# ZraP minibinder: design review of the interface, replacement by replacement

Target, the signaling pathway modulator ZraP from Halomonas beimenensis (possibly one domain of it): MGPGMMGGYGPGPEYGFWSLLNDDQREQARTLMQDFRDDQYERGGEMMALQRQLMALIHAEGDIDTDAVADTQARLAELQRQIWQEHRRLHRSLFELLDEEQRRRLSPQAEE

Starting binder, a 68-residue minibinder: MLSPRERKIEEMLRILREFMRFFGYSPHFAQDLIPIYRDMFEDADDEELEEQYEELREQYRRFFGDEF

The binder sat against a largely helical face of the target. One part of this site was nonpolar, with the target's Phe17, Trp18, Met33, Phe36, Met47, Met48, Ile83 and Leu90. Another was charged: Arg26 and Arg30 lay near one end, and Arg37 sat beside Asp38. Gly44 and Gly45 offered surface without side chains, and a loop from Pro3 to Tyr9 bordered the site.

The starting binder used three helices. Its Phe19, Phe22 and Phe23 met the target's Tyr41, Met47 and the Gln40/Gly44/Ile83 area, respectively. Ile36 packed against Phe17 and Met33, while Asp43 formed salt bridges with Arg26 and Arg30. On the third helix, Glu55 paired with Arg37 but lay close to the like-charged Asp38.

Every structure here, and every effect on binding, was computed by a structure prediction model that scored the interface; nothing was measured. Each design was built on the baseline, meaning the best design so far, and replaced it only if the modelled interface improved.

## 1. Leu16Phe

This replacement put an aromatic ring on the binder's first helix, and the modelled interface deteriorated. Leu16 had packed against the target's Arg37. Phe16 had no reliably placed contacts, so its fate at the interface could not be read. The bulkier ring may have suited the spot less well, but the contacts alone don't settle it. The starting binder remained the baseline.

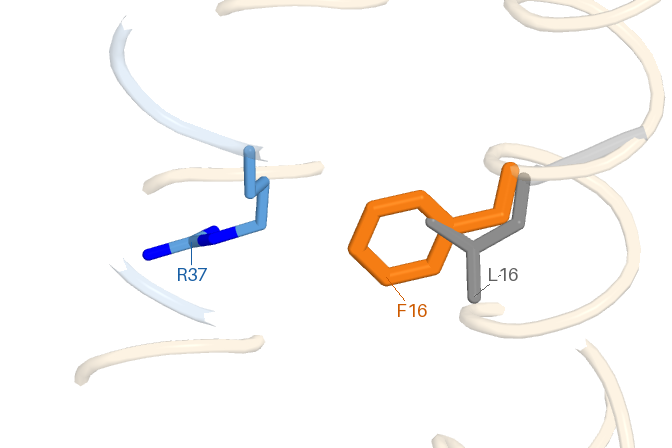
Leu16Phe near the target's Arg37, with the old side chain in gray, the new one in orange and the target residue in blue. In every panel, a dashed line is a polar contact in that particular model; only those that persist from model to model count as bonds in the text.

## 2. Phe23Leu

Here a smaller nonpolar side chain took the place of an aromatic one late in the first helix. The modelled interface improved by a large margin, and Leu23 was carried forward in the new baseline. Phe23 had packed against the target's Gln40, Gly44 and Ile83. Leu23 kept Gln40 and Ile83, and its backbone gained a hydrogen bond to Gln80. Nearby, the binder's Phe22 now reached Gly44, Leu33 reached Phe36 and Phe63 reached Gly45. The smaller side chain probably let its neighbors settle closer to the target.

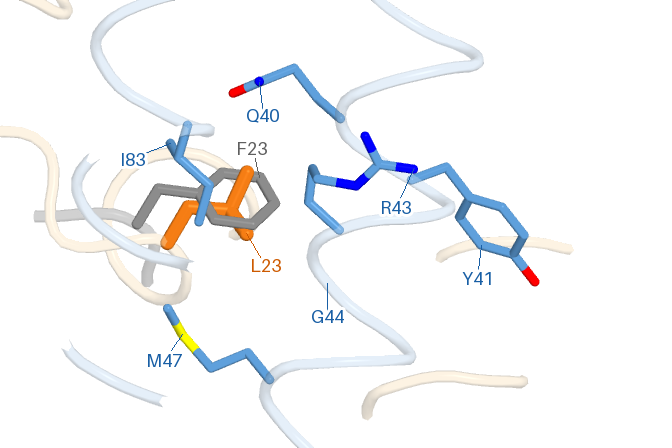
Phe23Leu beside the target's Gln40, Tyr41, Arg43, Gly44, Met47 and Ile83.

## 3. Leu16Lys

Position 16 was changed again, this time to a positively charged residue, and computed binding went down sharply. Leu16's packing on the target's Arg37 shrank to a marginal contact. Elsewhere, Asp43 lost a hydrogen bond to Trp18 and Gln52 lost one to Arg37, while Leu33 exchanged His87 for Met33 and Leu90. Lysine and arginine carry the same charge, so repulsion is a likely contributor. The baseline stood.

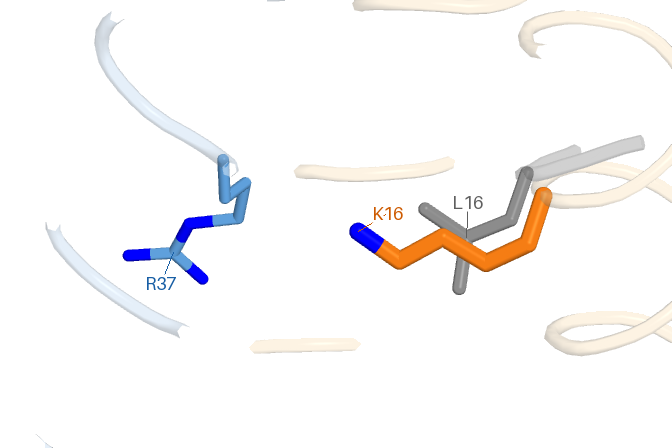
Leu16Lys near the target's Arg37.

## 4. Phe63Val

This replacement trimmed a large aromatic residue on the third helix to a small branched one. Computed binding held level, and the baseline kept Phe63. That residue had packed against the target's Tyr41, Gly44, Gly45 and Met48; Val63 held on to Tyr41 and Gly44 only. The binder's Phe64 picked up Met48, Leu33 gained Leu90, and Tyr37 formed a hydrogen bond to the backbone of Met33, while Glu55 lost its hydrogen bond to Gln34. These gains may have offset the smaller side chain's losses.

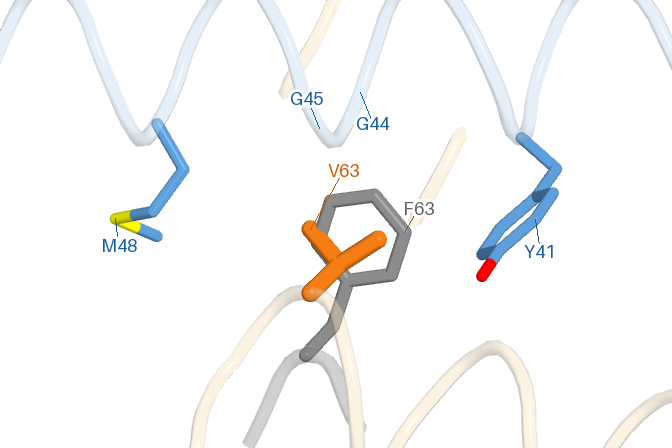
Phe63Val beside the target's Tyr41, Gly44, Gly45 and Met48.

## 5. Phe19Tyr, Gln59Trp and Arg62Val

Three replacements were made together around the target's Tyr41, and the modelled interface deteriorated severely. In the baseline, Phe19 and Gln59 both packed against Tyr41, and Arg62 gave it a hydrogen bond. None of the new side chains could be placed with confidence. Valine cannot offer the side-chain hydrogen bond that arginine did, which may have hurt, but the three effects cannot be separated. The baseline was unchanged.

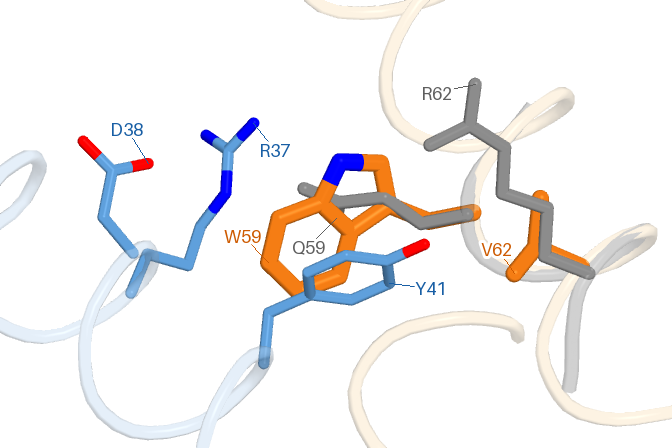
Gln59Trp and Arg62Val laid onto the baseline's pose, near the target's Arg37, Asp38 and Tyr41.

## 6. Phe22Lys, His28Phe and Leu56Asp

This design changed one residue on each of the binder's helices, and computed binding went down. Phe22 had packed against the target's Gly44, Met47 and Met48; Lys22 kept only a faint touch on Met47. Phe28 still met Pro3, as His28 had. Asp56 gained a salt bridge with Arg37 and a hydrogen bond to Tyr41, but Leu16 lost its packing on Arg37, and Glu55 lost both its salt bridge there and its hydrogen bond to Gln34. A charged lysine is a poor match for methionines, a plausible part of the loss, though no replacement was tested alone. The baseline stayed in place.

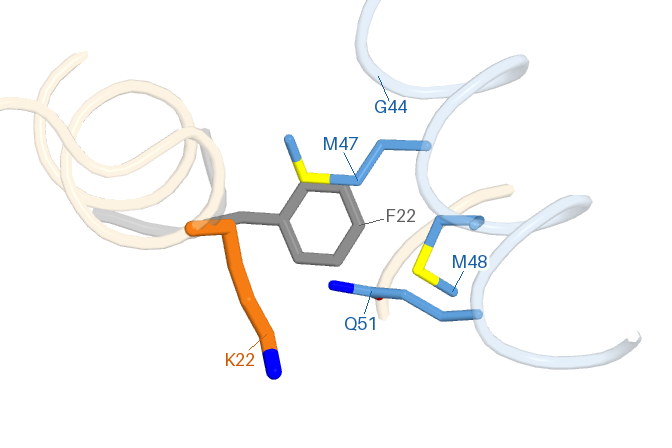
Phe22Lys beside the target's Gly44, Met47, Met48 and Gln51.

## 7. Leu23Val, Gly24Leu and Tyr25Asp

Three neighbors at the end of the first helix and in the following loop were replaced, and the modelled interface deteriorated by a wide margin. The binder also shifted in its pose. Leu23 had packed on the target's Gln40 and Ile83 with a backbone hydrogen bond to Gln80; Val23 made only weak contacts. Leu24 did gain packing on Ile83 and His87 and a backbone hydrogen bond to Gln80. Tyr25, however, had packed on Gln40, Ile83 and His87 and hydrogen-bonded to Gln40, and Asp25 held none of this steadily. Losing that aromatic surface may have mattered, but the replacements came as a set. None was carried forward.

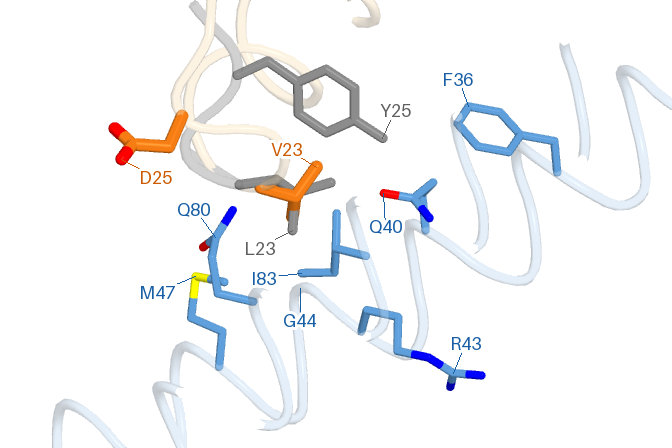
Leu23Val and Tyr25Asp near the target's Phe36, Gln40, Arg43, Gly44, Met47, Gln80 and Ile83.

## 8. Glu42Arg

This replacement reversed a charge on the second helix, and computed binding was essentially unchanged. Neither Glu42 nor Arg42 made a steady contact with the target, which probably explains the indifference. The baseline kept Glu42.

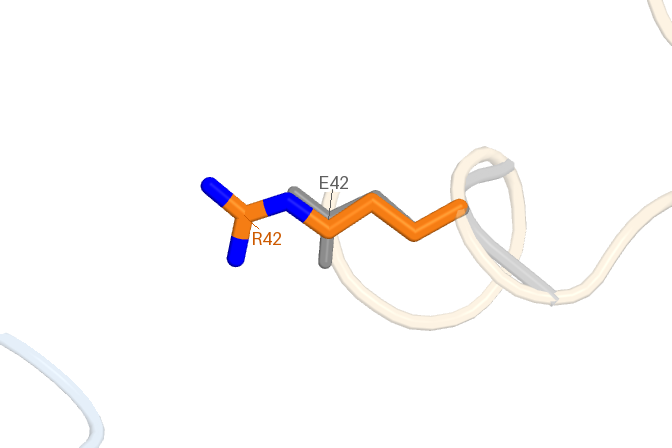
Glu42Arg on the binder's second helix, with no target residue close enough to be drawn.

## 9. Asp32Trp, Asp43Gln and Gln59Trp

Two tryptophans and a glutamine were introduced together, and computed binding fell steeply. The binder took up a different pose. Trp32 packed on the target's Gly44, Met47 and Met48, whereas Asp32 had met His91. Trp59 moved from Gln59's partner, Tyr41, to His91, with packing and a hydrogen bond. Asp43 had bridged Arg26 and Arg30 and hydrogen-bonded to Trp18; Gln43 had no steady contact. Neutral glutamine cannot form those salt bridges, a likely cost, but the new pose prevents assigning blame. The baseline was retained.

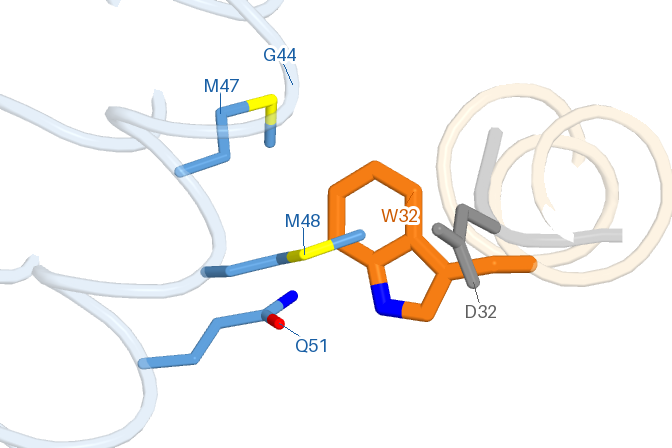
Asp32Trp with the old binder laid onto the new pose, near the target's Gly44, Met47, Met48 and Gln51.

## 10. Tyr37Phe, Glu55Ile and Phe68Tyr

This design removed a hydroxyl at position 37, a charge at 55, and added a hydroxyl at 68. The modelled interface improved, and all three replacements joined Leu23 in the new baseline. Phe37 kept Tyr37's packing on the target's Met33 but not that on Arg37. Ile55 gave up Glu55's hydrogen bond to Gln34 and salt bridge with Arg37, and also its unfavorable closeness to Asp38. Tyr68 packed on Met48, where Phe68 had held no steady contact.

Around them, Glu48 gained a hydrogen bond to Gln34, Gln52 packed on Gln34 and Gln59 hydrogen-bonded to Asp38, while Leu16 lost Arg37 and Leu23 lost Ile83. Relief from the like charges at Glu55 and Asp38 may have helped, but the gain belongs to the set.

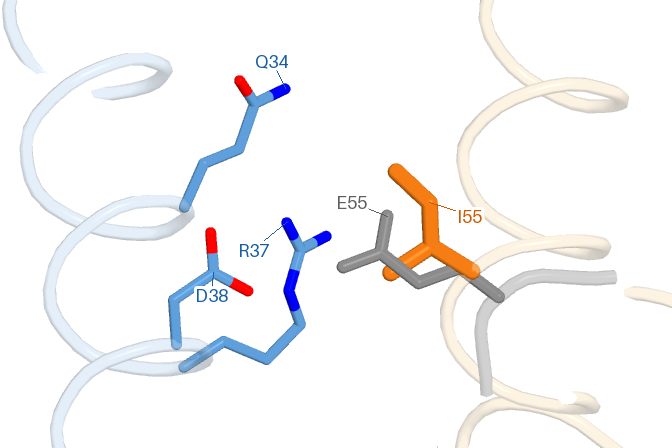
Glu55Ile beside the target's Gln34, Arg37 and Asp38.

## 11. Gln31Ile, Ile36Val and Tyr68Leu

Three replacements with nonpolar residues left computed binding about where it was. Gln31 had only brushed the target's Tyr9, and Ile31 had no steady contact. Val36 kept Ile36's packing on Met33 but exchanged Phe17 for Met6. Leu68 lost Tyr68's contact with Met48. Valine's similar nonpolar character may have kept position 36 serviceable, although the combination could hide opposing effects. The baseline did not change.

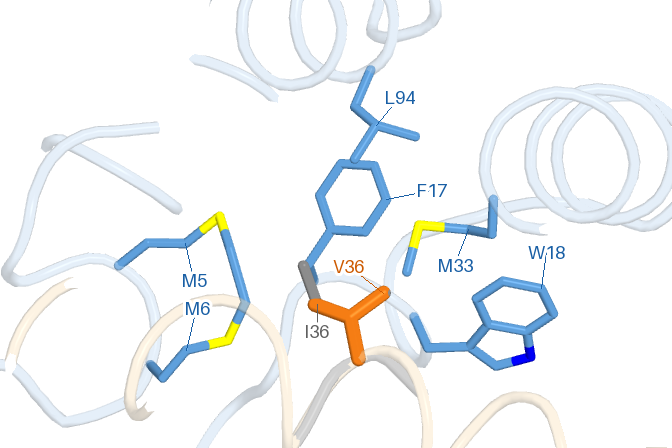
Ile36Val near the target's Met5, Met6, Phe17, Trp18, Met33 and Leu94.

## 12. Leu23Ser, Asp32Val and Gln52Glu

This design placed a small polar residue at 23, a nonpolar one at 32 and a negative charge at 52. The modelled interface deteriorated. Ser23 made only slight contacts, losing Leu23's packing on the target's Gln40 and its backbone hydrogen bond to Gln80. Val32 gained packing on Met6. Glu52 kept contact with Gln34 and formed a salt bridge with Arg37 in place of Gln52's hydrogen bond. Tyr25 also lost its hydrogen bond to Gln40, and Asp43 its packing on Trp18. Serine's loss of nonpolar surface may have outweighed the new salt bridge, but the effects were not isolated. The baseline held.

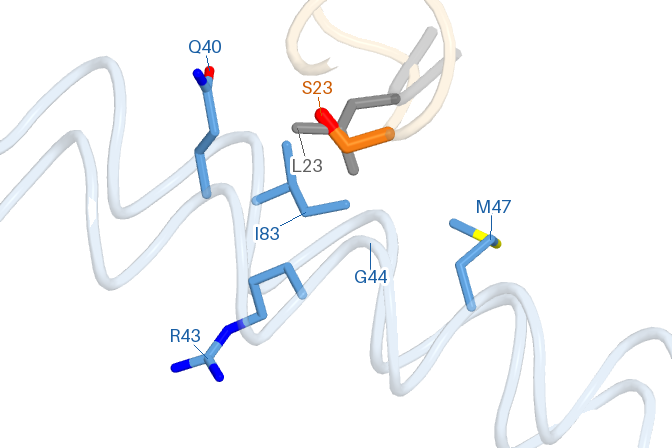
Leu23Ser beside the target's Gln40, Arg43, Gly44, Met47 and Ile83.

## 13. Tyr25Trp, Phe29Arg and Pro35Ser

Here the loop's aromatic residue was enlarged, a second-helix aromatic became charged, and a proline became serine. Computed binding barely moved, so the baseline stayed. Trp25 kept Tyr25's hydrogen bond to the target's Gln40 and packing on His87, and added Phe36. Arg29 still packed on His87 and also met Trp84. Ser35 lost only Pro35's faint touch on Tyr9, and Leu23 regained Ile83. Position 25 remained aromatic, which may be why its main partners were kept.

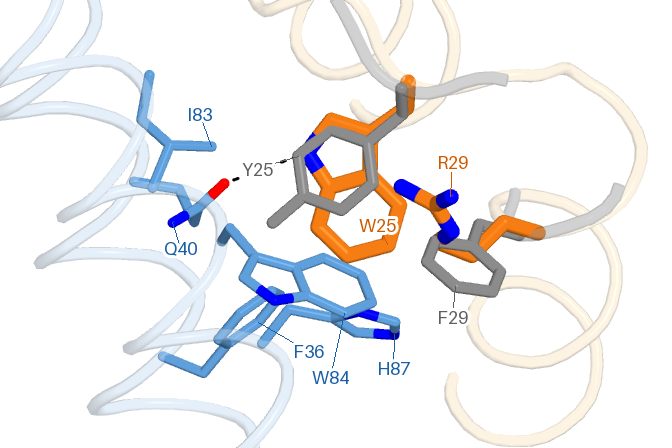
Tyr25Trp and Phe29Arg near the target's Phe36, Gln40, Ile83, Trp84 and His87.

## 14. Gln31Phe

A large aromatic residue was placed at position 31, with no appreciable change in computed binding. Gln31 had only grazed the target's Tyr9, and Phe31 found no steady partner. With so little contact before or after, the position probably contributed little. Gln31 stayed in the baseline.

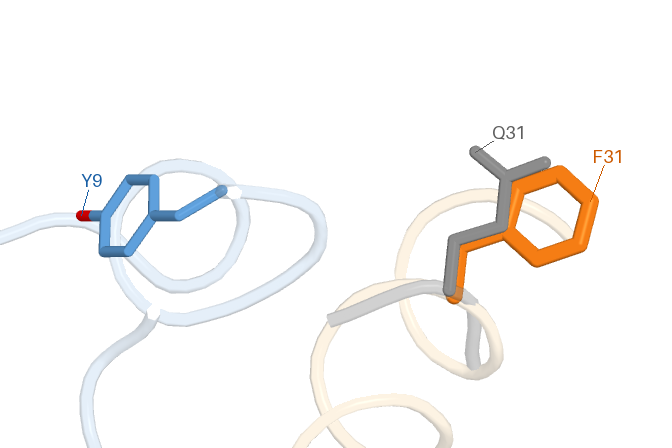
Gln31Phe near the target's Tyr9.

## 15. Ile36Thr, Phe37Met and Gln59Glu

Two second-helix residues and one on the third helix were replaced, and the modelled interface deteriorated heavily, with the binder in a different pose. Ile36 had packed on the target's Phe17 and Met33; Thr36 met Gln80 instead. Met37 left Met33 for Ile83 and Trp84. Glu59 gave up Asp38 and Tyr41 for packing and a salt bridge with Arg88. The negative charge of glutamate would be unwelcome beside Asp38, one possible factor among three. The baseline was kept.

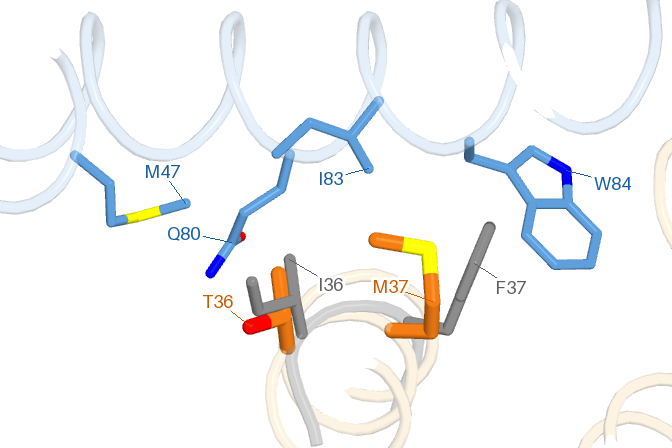
Ile36Thr and Phe37Met with the old binder laid onto the new pose, near the target's Met47, Gln80, Ile83 and Trp84.

## 16. Phe19Tyr

This replacement, tested alone, added one hydroxyl to the first helix, and computed binding went down. Tyr19 still packed on the target's Tyr41, as Phe19 had. Leu23 even gained Ile83, and Tyr25 gained a hydrogen bond to that residue's backbone. The contacts therefore don't explain the loss; the added polarity may have been unwelcome. Phe19 remained in the baseline.

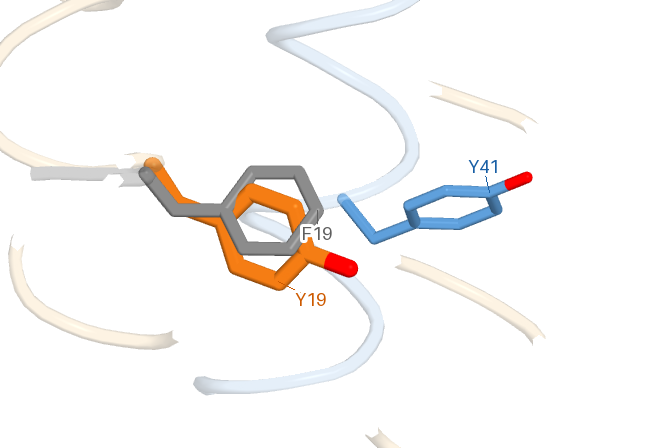
Phe19Tyr beside the target's Tyr41.

## 17. Ile36Lys

A positive charge replaced a nonpolar side chain on the second helix, and the modelled interface deteriorated drastically. Ile36 had packed on the target's Phe17 and Met33, while Lys36 could not be placed with confidence. A charge set against such nonpolar neighbors is a likely reason. The baseline was left as it was.

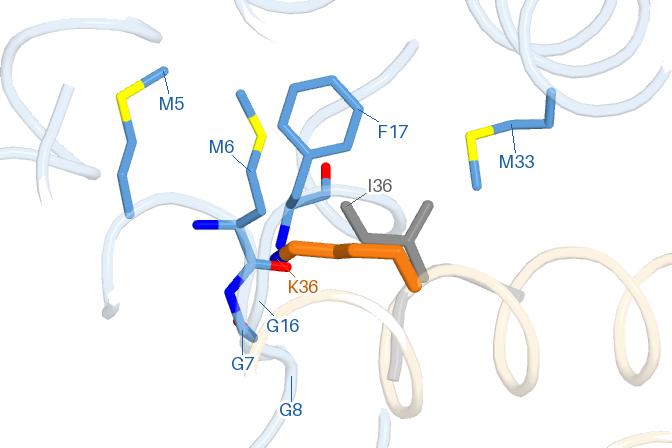
Ile36Lys laid onto the baseline's pose, near the target's Met5, Met6, Gly7, Gly8, Gly16, Phe17 and Met33.

## The final design

The overall best was the baseline set by design 10, carrying Phe23Leu, Tyr37Phe, Glu55Ile and Phe68Tyr. Its modelled interface was far better than the starting binder's, and its pose was predicted with confidence. Whether it binds in reality is unknown.

Final binder: MLSPRERKIEEMLRILREFMRFLGYSPHFAQDLIPIFRDMFEDADDEELEEQYEILREQYRRFFGDEY

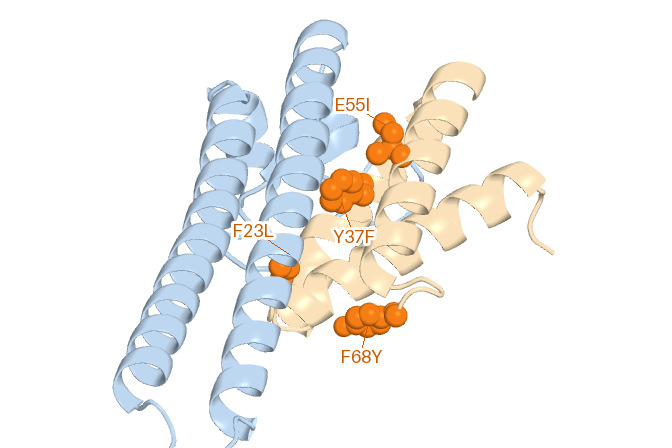
The whole final complex, with the target in pale blue, the binder in pale orange and the side chains that differ from the start as orange spheres.

## What this target wants from a binder

The predictions favored nonpolar side chains of the right size along the first two helices. Position 23 gave the clearest gain: leucine was much better than phenylalanine, while valine and serine appeared only in losing combinations. Leucine was also preferred at 16, where phenylalanine was worse and lysine much worse. At 19, facing the target's Tyr41, phenylalanine outdid tyrosine. At 36, beside Phe17 and Met33, isoleucine served well and valine was tolerated in a combination; lysine alone was very costly, and threonine fell in a losing set.

Other lessons are less certain. Phe22 suited the Gly44, Met47 and Met48 surface, and its lysine replacement lost ground alongside two others. An aromatic residue at 25 kept Gln40 and His87 engaged, whereas aspartate was part of a large loss. Asp43 matched Arg26 and Arg30, and its one replacement, glutamine, came in a failing group. Gln59 was best left alone, since tryptophan and glutamate appeared only in losing combinations. Phe37 and Ile55 arrived with an improvement, but their separate shares are unknown.

Some positions had latitude: 31 and 42 hardly touched the target, and valine replaced Phe63 without a predicted penalty. The main things to avoid were lysine at 16 or 36 and, more tentatively, groups of replacements that moved the binder into another pose. New contacts did not guarantee a better modelled interface.